Q: What surface of the target does this binder cover?

A: A nanobody lies against a helical face of bacterial 50S ribosomal protein L29, where charged side chains surround a small hydrophobic patch. Everything said here about structure and binding comes from computed predictions, not measurements.

Q: Here are the sequences, each numbered consecutively, with no antibody numbering scheme.

Target: MAEELEHRLADDDAALTLDDVIGLLEGEIERLKTALQTYRLLDHPRKAEIIRWHVRNLDARQDRLDELRAMLLARRDVH

Starting nanobody: QVQLQESGGGLVQAGGSLRLSCAASGRTLSSYAIGWFRQAPGKEREFVATVSWSDGSTVYADFVKGRFTLSRDNAKNMVYLQMNSLKPEDTAVYYCGAGRNWGSSPSADEVLYWGQGTQVTVSS

A model of the two together, with the target as the first chain:
């Protein structure tokens, strides 16, 4: 169980924080990377389609992660 | 989005040299790997060489190791492929491609953005 989740759950009134969303997105990206690596090694009839889907989805999620991290950094700089 | 434009192709005799250039533009280019791929008539597009913007590491396909050198100019957002000791079997359209999350020898299916290609013809 991730300590980050326990910390967020201890804040009774909190919606998902920016840190929470970043953490969830990082997890999703890692699962997609693992799947991509698996399909690189398989001889699958739809391998090309599956690889293209994963690289495009990873690209979109990594862009979103970059946006969220920039928002987090900007909040700290304003304070 | 990333946009890529190749140049430097042409006709050269076997044993000769060419330098290909790839001009890259777009936001967050440093998060992408840039690489060269090629497609000979009747064959699938295949990996040639790549460089990572993040750590500068380079990877070459086995068939070109030692003959081609990949380099970059971060100030100009340019990636270069110096091709020496060219052979007729190097005849192909060469493409610049960009992506991220590439393996050690990425396939064409792992490329997110392509240039238009530049023809290289090596005569015997």
């Amino acid at each position: 169980m991730a300590e980050e989740l326990e910390h967020r759950l201890a804040d009774d009134d909190a919606a998902l924080t920016l840190d929470d969303v970043i953490g969830l997105l990082e997890g999703e990206i890692e699962r997609l990377k693992t799947a991509l690596q698996t399909y690189r090694l398989l001889d699958h009839p739809r391998k090309a389609e599956i690889i293209r889907w994963h690289v495009r989805n990873l690209d979109a999620r990594q862009d979103r992660l970059d946006e969220l991290r920039a928002m987090l950094l900007a909040r700290r700089d304003v304070h | 989005q990333v946009q890529l434009q190749e140049s430097g192709g042409g006709l050269v005799q076997a044993g000769g040299s060419l330098r290909l250039s790839c001009a890259a533009s777009g936001r967050t280019l440093s998060s992408y790997a840039i690489g060269w791929f090629r497609q000979a008539p009747g064959k699938e597009r295949e990996f040639v060489a790549t460089v990572s913007w993040s750590d500068g590491s380079t990877v070459y396909a086995d068939f070109v190791k030692g003959r081609f050198t990949l380099s970059r100019d971060n100030a100009k957002n340019m990636v270069y492929l110096q091709m020496n000791s060219l052979k007729p079997e190097d005849t192909a359209v060469y493409y610049c491609g960009a992506g991220r999350n590439w393996g050690s020898s990425p396939s064409a299916d792992e490329v997110l953005y392509w240039g238009q290609g530049t023809q290289v013809t090596v005569s015997s």

Where do they meet?

A: Mostly at the binder's CDR3 loop. Its Arg100, Asn101, Asp109, Glu110 and Leu112 span the target from basic Arg40 and Arg52, across Ile51, Val55 and Leu58, to acidic Asp59 and Asp63. The binder's Tyr32, in CDR1, also hydrogen-bonds to Asp59. Each replacement is judged against the incumbent, the best design so far.

Q: The binder's Tyr113, in CDR3, only grazes the target's Asp59. Evaluate Y113G: is the predicted binder better, worse or equivalent?

A: Equivalent, so the starting design stays the incumbent. Glycine makes no lasting target contact, which suggests the ring contributes little here.

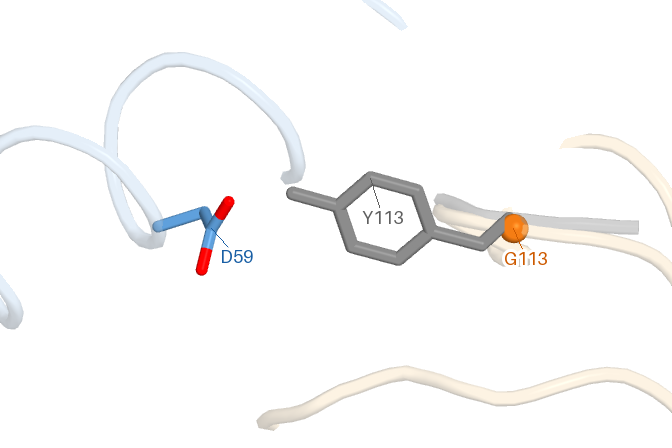
Y113G beside Asp59, with the old side chain gray, the new one orange and target residues blue. Dashes in these pictures mark polar contacts in a single prediction; only those that persist from model to model count as bonds in the text.

Q: The binder's Leu112 rests on the target's Val55, Arg56 and Asp59. Is L112W predicted to help or hurt?

A: It hurts badly. Tryptophan lies against Val55, Leu58 and Asp59, and the binder shifts. The backbone hydrogen bond to the target's Arg40 passes from the binder's Asn101 to its Val111, while Asn101 leaves Leu58 and Asp109 leaves Ala48. The large ring probably cannot fit without displacing the loop.

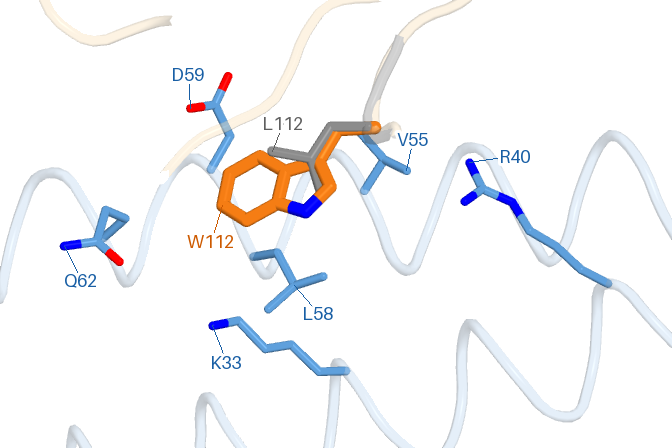
L112W near target Val55, Leu58 and Asp59, with the old binder overlaid on the new pose.

Q: The binder's Asp109 touches the target's Ala48, Ile51 and Arg52, forming a salt bridge with the arginine. Would ordering D109Y be expected to give me a better binder?

A: No, an equivalent one, and the incumbent stays. Tyrosine keeps Ala48 and Ile51 but gives up Arg52, and the binder's Glu110 slips off Val55. Ring packing may compensate for the lost charge pair.

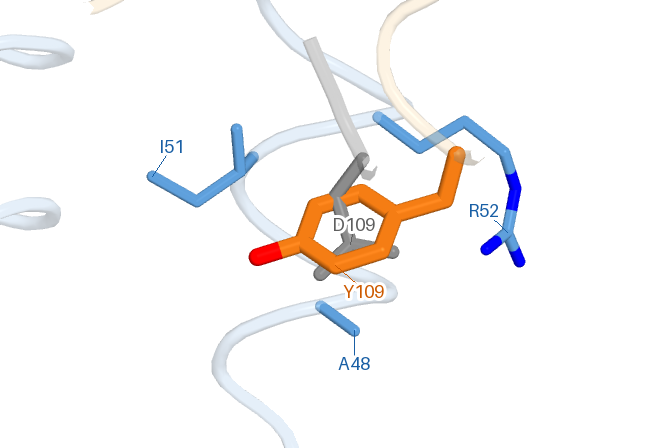
D109Y with target Ala48, Ile51 and Arg52.

Q: The binder's Glu110 forms a salt bridge with the target's Arg40 and leans on Ile51 and Val55. Does E110L enhance predicted binding?

A: No, it reduces it. Leucine lies against Leu36 and Arg40 but cannot pair with the charge. The binder's Asn101 picks up Lys33 yet loses its backbone bond to Arg40, and Asp109 stops packing against Ala48 and Arg52. The salt bridge may help position the whole loop.

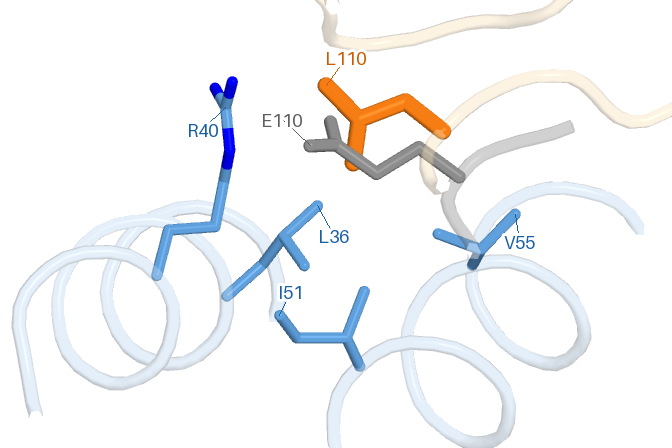
E110L among target Leu36, Arg40, Ile51 and Val55.

Q: Evaluate E110I, which exchanges that same Arg40 partner for a branched hydrophobic residue: better, worse or equivalent in the predictions?

A: Worse. Isoleucine touches the target's Leu36, Arg40 and Val55. The binder's Ser105 gains a backbone bond to Arg40, but Asn101 loses its hydrogen bonds to Arg40 and Gln62. Again, hydrophobic contact seems a poor substitute for the charge.

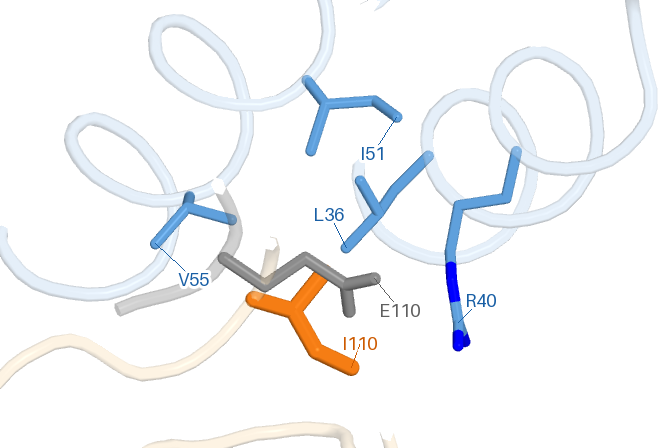
E110I among target Leu36, Arg40, Ile51 and Val55.

Q: Back at the binder's Asp109, paired with the target's Arg52, is D109R predicted to help or hurt?

A: It hurts. The new arginine brings positive charge close to Arg52, and the packing on Ala48 and Ile51 disappears. Since neutral tyrosine is tolerated, repulsion and lost packing are likelier causes than the missing salt bridge alone.

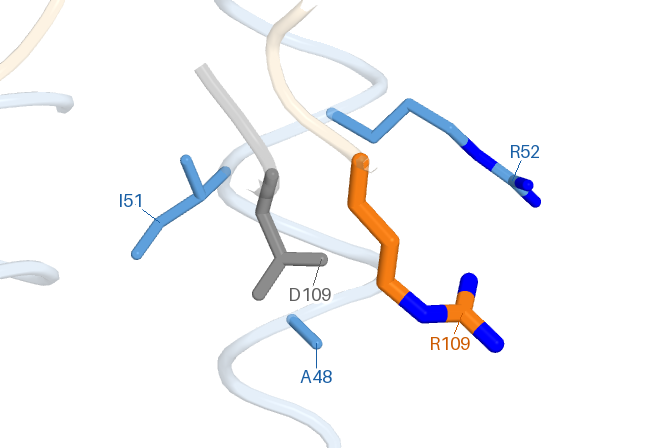
D109R with target Ala48, Ile51 and Arg52.

Q: The binder's Arg100 forms salt bridges with the target's Asp59 and Asp63, hydrogen-bonds to the Asp59 backbone and rests on Gln62. Would ordering R100D improve predicted binding?

A: No, it gives a far worse binder, which cannot be placed on the target with confidence. An acid facing this acidic patch presumably turns attraction into repulsion.

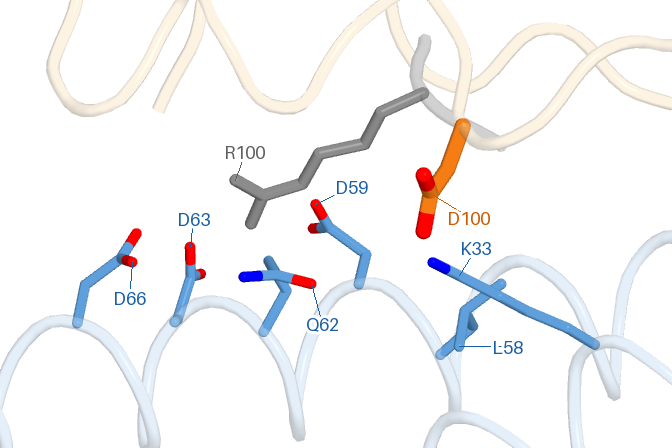
R100D near target Asp59, Gln62, Asp63 and Asp66.

Q: Does R100K, which keeps a positive charge at that position facing Asp59 and Asp63, enhance modelled binding?

A: No, it reduces it. Lysine retains the salt bridges but loses the bond to the Asp59 backbone and the packing on Gln62. Arginine's broad, flat guanidinium group apparently supplies hydrogen bonding and surface that a simple amine cannot.

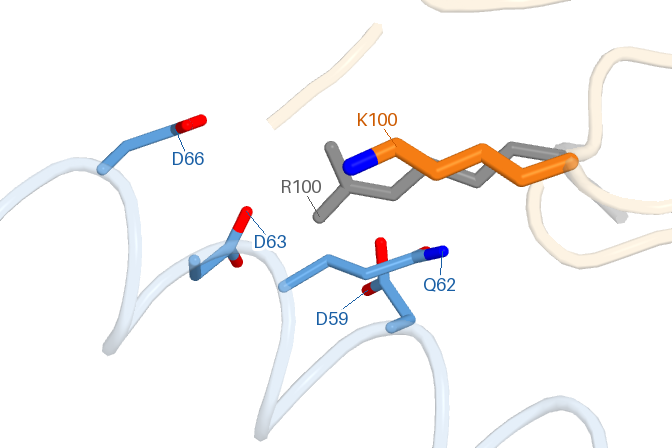
R100K with target Asp59, Gln62, Asp63 and Asp66.

Q: The binder's Gly103, also in CDR3, just brushes the target's Arg40. Evaluate G103L: better, worse or equivalent, as computed?

A: Equivalent, and it is not kept. Leucine settles against the target's Gln37 and Arg40, but the binder's Arg100 loses its bond to the Asp59 backbone and Asn101 leaves Leu58. The gains and losses may cancel.

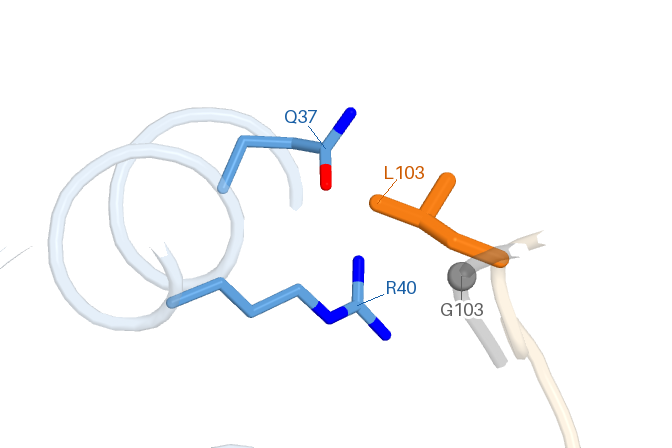
G103L beside target Gln37 and Arg40.

Q: Return to the binder's Arg100 and its salt bridges to Asp59 and Asp63. Is R100Y expected to help or hurt?

A: It hurts greatly, and no reliable binding arrangement emerges. Tyrosine offers a flat surface and a hydroxyl, but probably lacks the positive charge this patch needs.

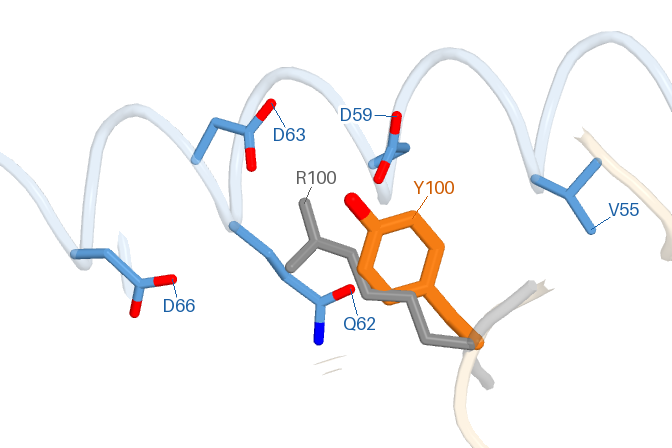
R100Y near target Asp59, Gln62 and Asp63, with the variant overlaid on the earlier design's pose.

Q: The binder's Glu110 still pairs with Arg40 and touches Ile51 and Val55. Would ordering E110N give me a better predicted binder?

A: No, a much worse one, whose position on the target is uncertain. Asparagine offers neither the charge nor the hydrophobic surface of leucine or isoleucine, which may be why it fares worse than they do.

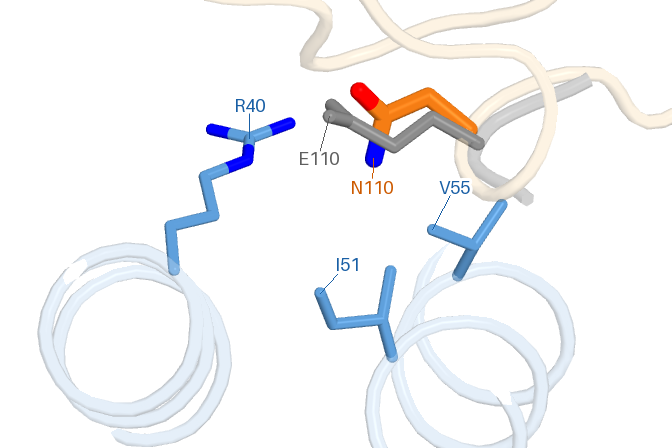
E110N with target Arg40, Ile51 and Val55.

Q: Does L112F, at the binder leucine lying on Val55, Arg56 and Asp59, enhance predicted binding?

A: No, it reduces it sharply, leaving no trustworthy placement. Taken with tryptophan, this suggests too little room for an aromatic ring.

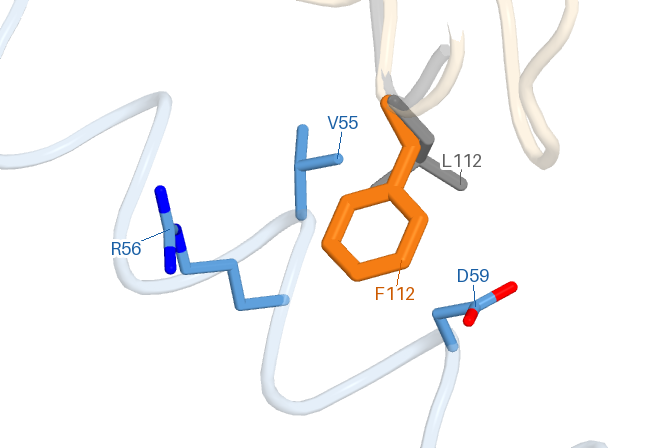
L112F with target Val55, Arg56 and Asp59.

Q: The binder's Trp102, in CDR3, makes only glancing contact with the target's Arg40. Evaluate W102I: better, worse or equivalent by prediction?

A: Worse. Isoleucine's contact is just as faint, so direct contacts don't explain it. The binder's Arg27 gains a salt bridge to Asp63, but Asn101 loses its hydrogen bond to Gln62 and Glu110 leaves Val55. Tryptophan may support the loop's shape.

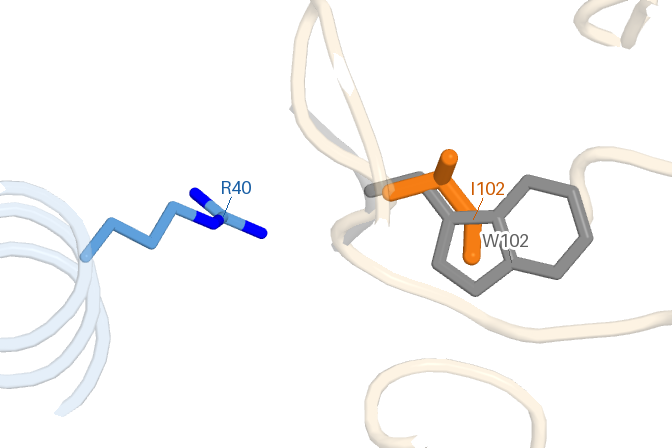
W102I beside target Arg40.

Q: E110D shortens the binder acid that pairs with Arg40 and leans on Ile51 and Val55. Is it predicted to help or hurt?

A: It helps, and this design becomes the incumbent. Aspartate keeps the salt bridge while giving up the packing on Ile51 and Val55, and the binder's Arg100 gains a hydrogen bond to Gln62. A shorter, less flexible acid may seat the loop better while preserving the charge that leucine, isoleucine and asparagine lack.

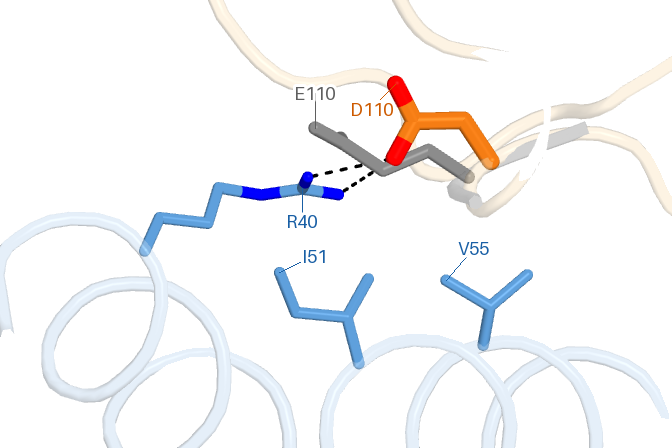
E110D with target Arg40, Ile51 and Val55.

Q: With Asp110 in place, the binder's Leu112 still covers Val55, Arg56 and Asp59. Would ordering L112V be expected to give me a better binder than I have now?

A: Yes, a better one, so the incumbent now carries E110D and L112V. Valine keeps Val55 and Asp59 and lets go of Arg56, while the binder's Tyr32 now packs against Asp59. A compact side chain plausibly lets the surfaces close together, consistent with the poor showing of the aromatics.

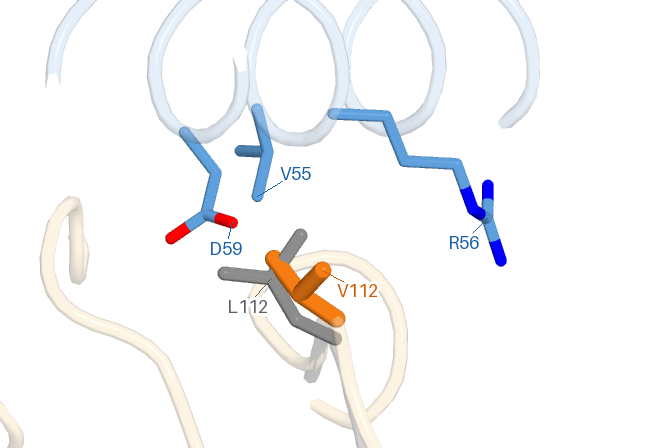
L112V with target Val55, Arg56 and Asp59.

Q: In this incumbent, the binder's Arg100 pairs with the target's Asp59, Asp63 and Asp66, bonds to the Asp59 backbone and to Gln62, and packs on Gln62. Does R100Y enhance predicted binding here?

A: No, it reduces it severely. Tyrosine lies on Leu58 and Asp59, hydrogen-bonds to Asp59 and makes a backbone bond to Arg40, but the salt bridges are gone. The binder's Thr28, Tyr32 and Asn101 also lose packing. Neutral contacts apparently cannot replace the charge in either background.

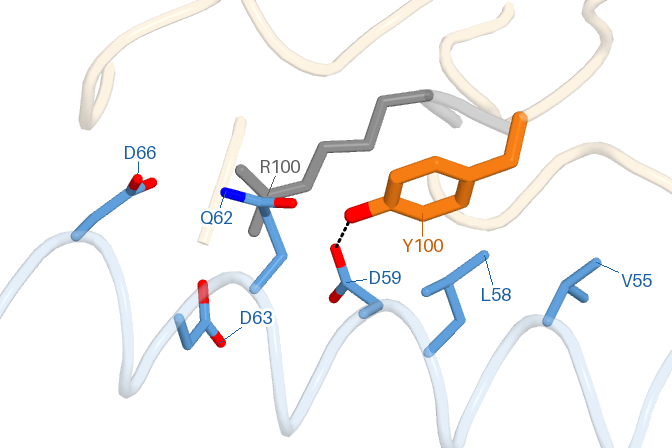
R100Y among target Leu58, Asp59, Gln62, Asp63 and Asp66.

Q: The binder's Asp110 holds its salt bridge to Arg40. Evaluate D110E with Val112 present: a better, worse or equivalent predicted binder?

A: Worse, so aspartate stays. Glutamate keeps the salt bridge and regains Val55, yet that extra contact does not pay. The shorter acid is preferred with either leucine or valine at 112, probably for its geometry.

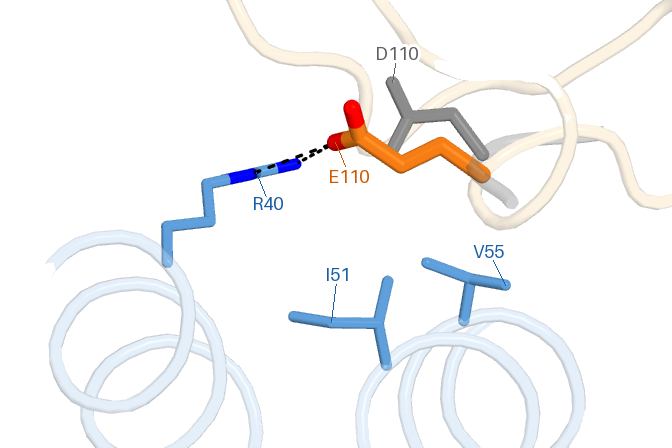
D110E with target Arg40, Ile51 and Val55.

Q: Which design is best overall?

A: The one carrying E110D and L112V. It is predicted to be far better than the start, and its interface is modelled with confidence.

Final nanobody: QVQLQESGGGLVQAGGSLRLSCAASGRTLSSYAIGWFRQAPGKEREFVATVSWSDGSTVYADFVKGRFTLSRDNAKNMVYLQMNSLKPEDTAVYYCGAGRNWGSSPSADDVVYWGQGTQVTVSS

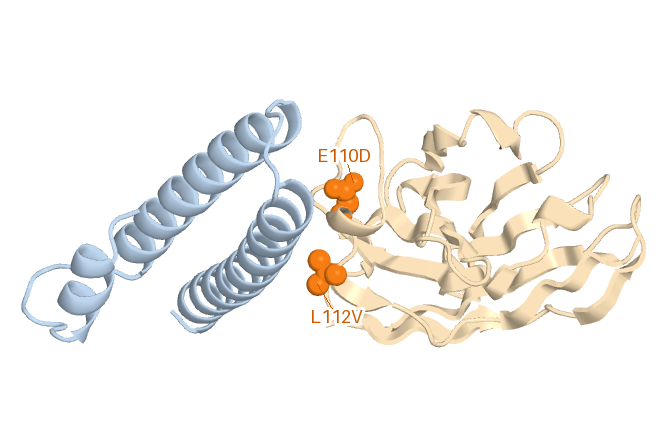
The final complex, with the target pale blue, the binder pale orange and the side chains changed by E110D and L112V as orange spheres.

Q: What does this target want from a binder?

A: The predictions favor complementary charges on either side of a compact hydrophobic contact. Binder position 100 wants arginine against the target's Asp59, Gln62, Asp63 and Asp66. Position 110 wants an acid, preferably aspartate, facing Arg40. Position 112 wants a small aliphatic side chain on Val55, with valine ahead of leucine.

Around these, the binder's Asn101 holds Arg40, Leu58 and Gln62, and Asp109 pairs with Arg52. Its Tyr32 and Tyr113 hydrogen-bond to Asp59, Arg27 pairs with Glu67, and Thr28 rests on Asp66. In the starting background, tyrosine at 109, leucine at 103 and glycine at 113 are each tolerated without gain.

The predictions argue against lysine at 100, and more strongly against an acid or tyrosine there. They also disfavor neutral residues at 110, aromatic rings at 112, positive charge at 109, and trading Trp102 for isoleucine, even though that tryptophan hardly meets the target.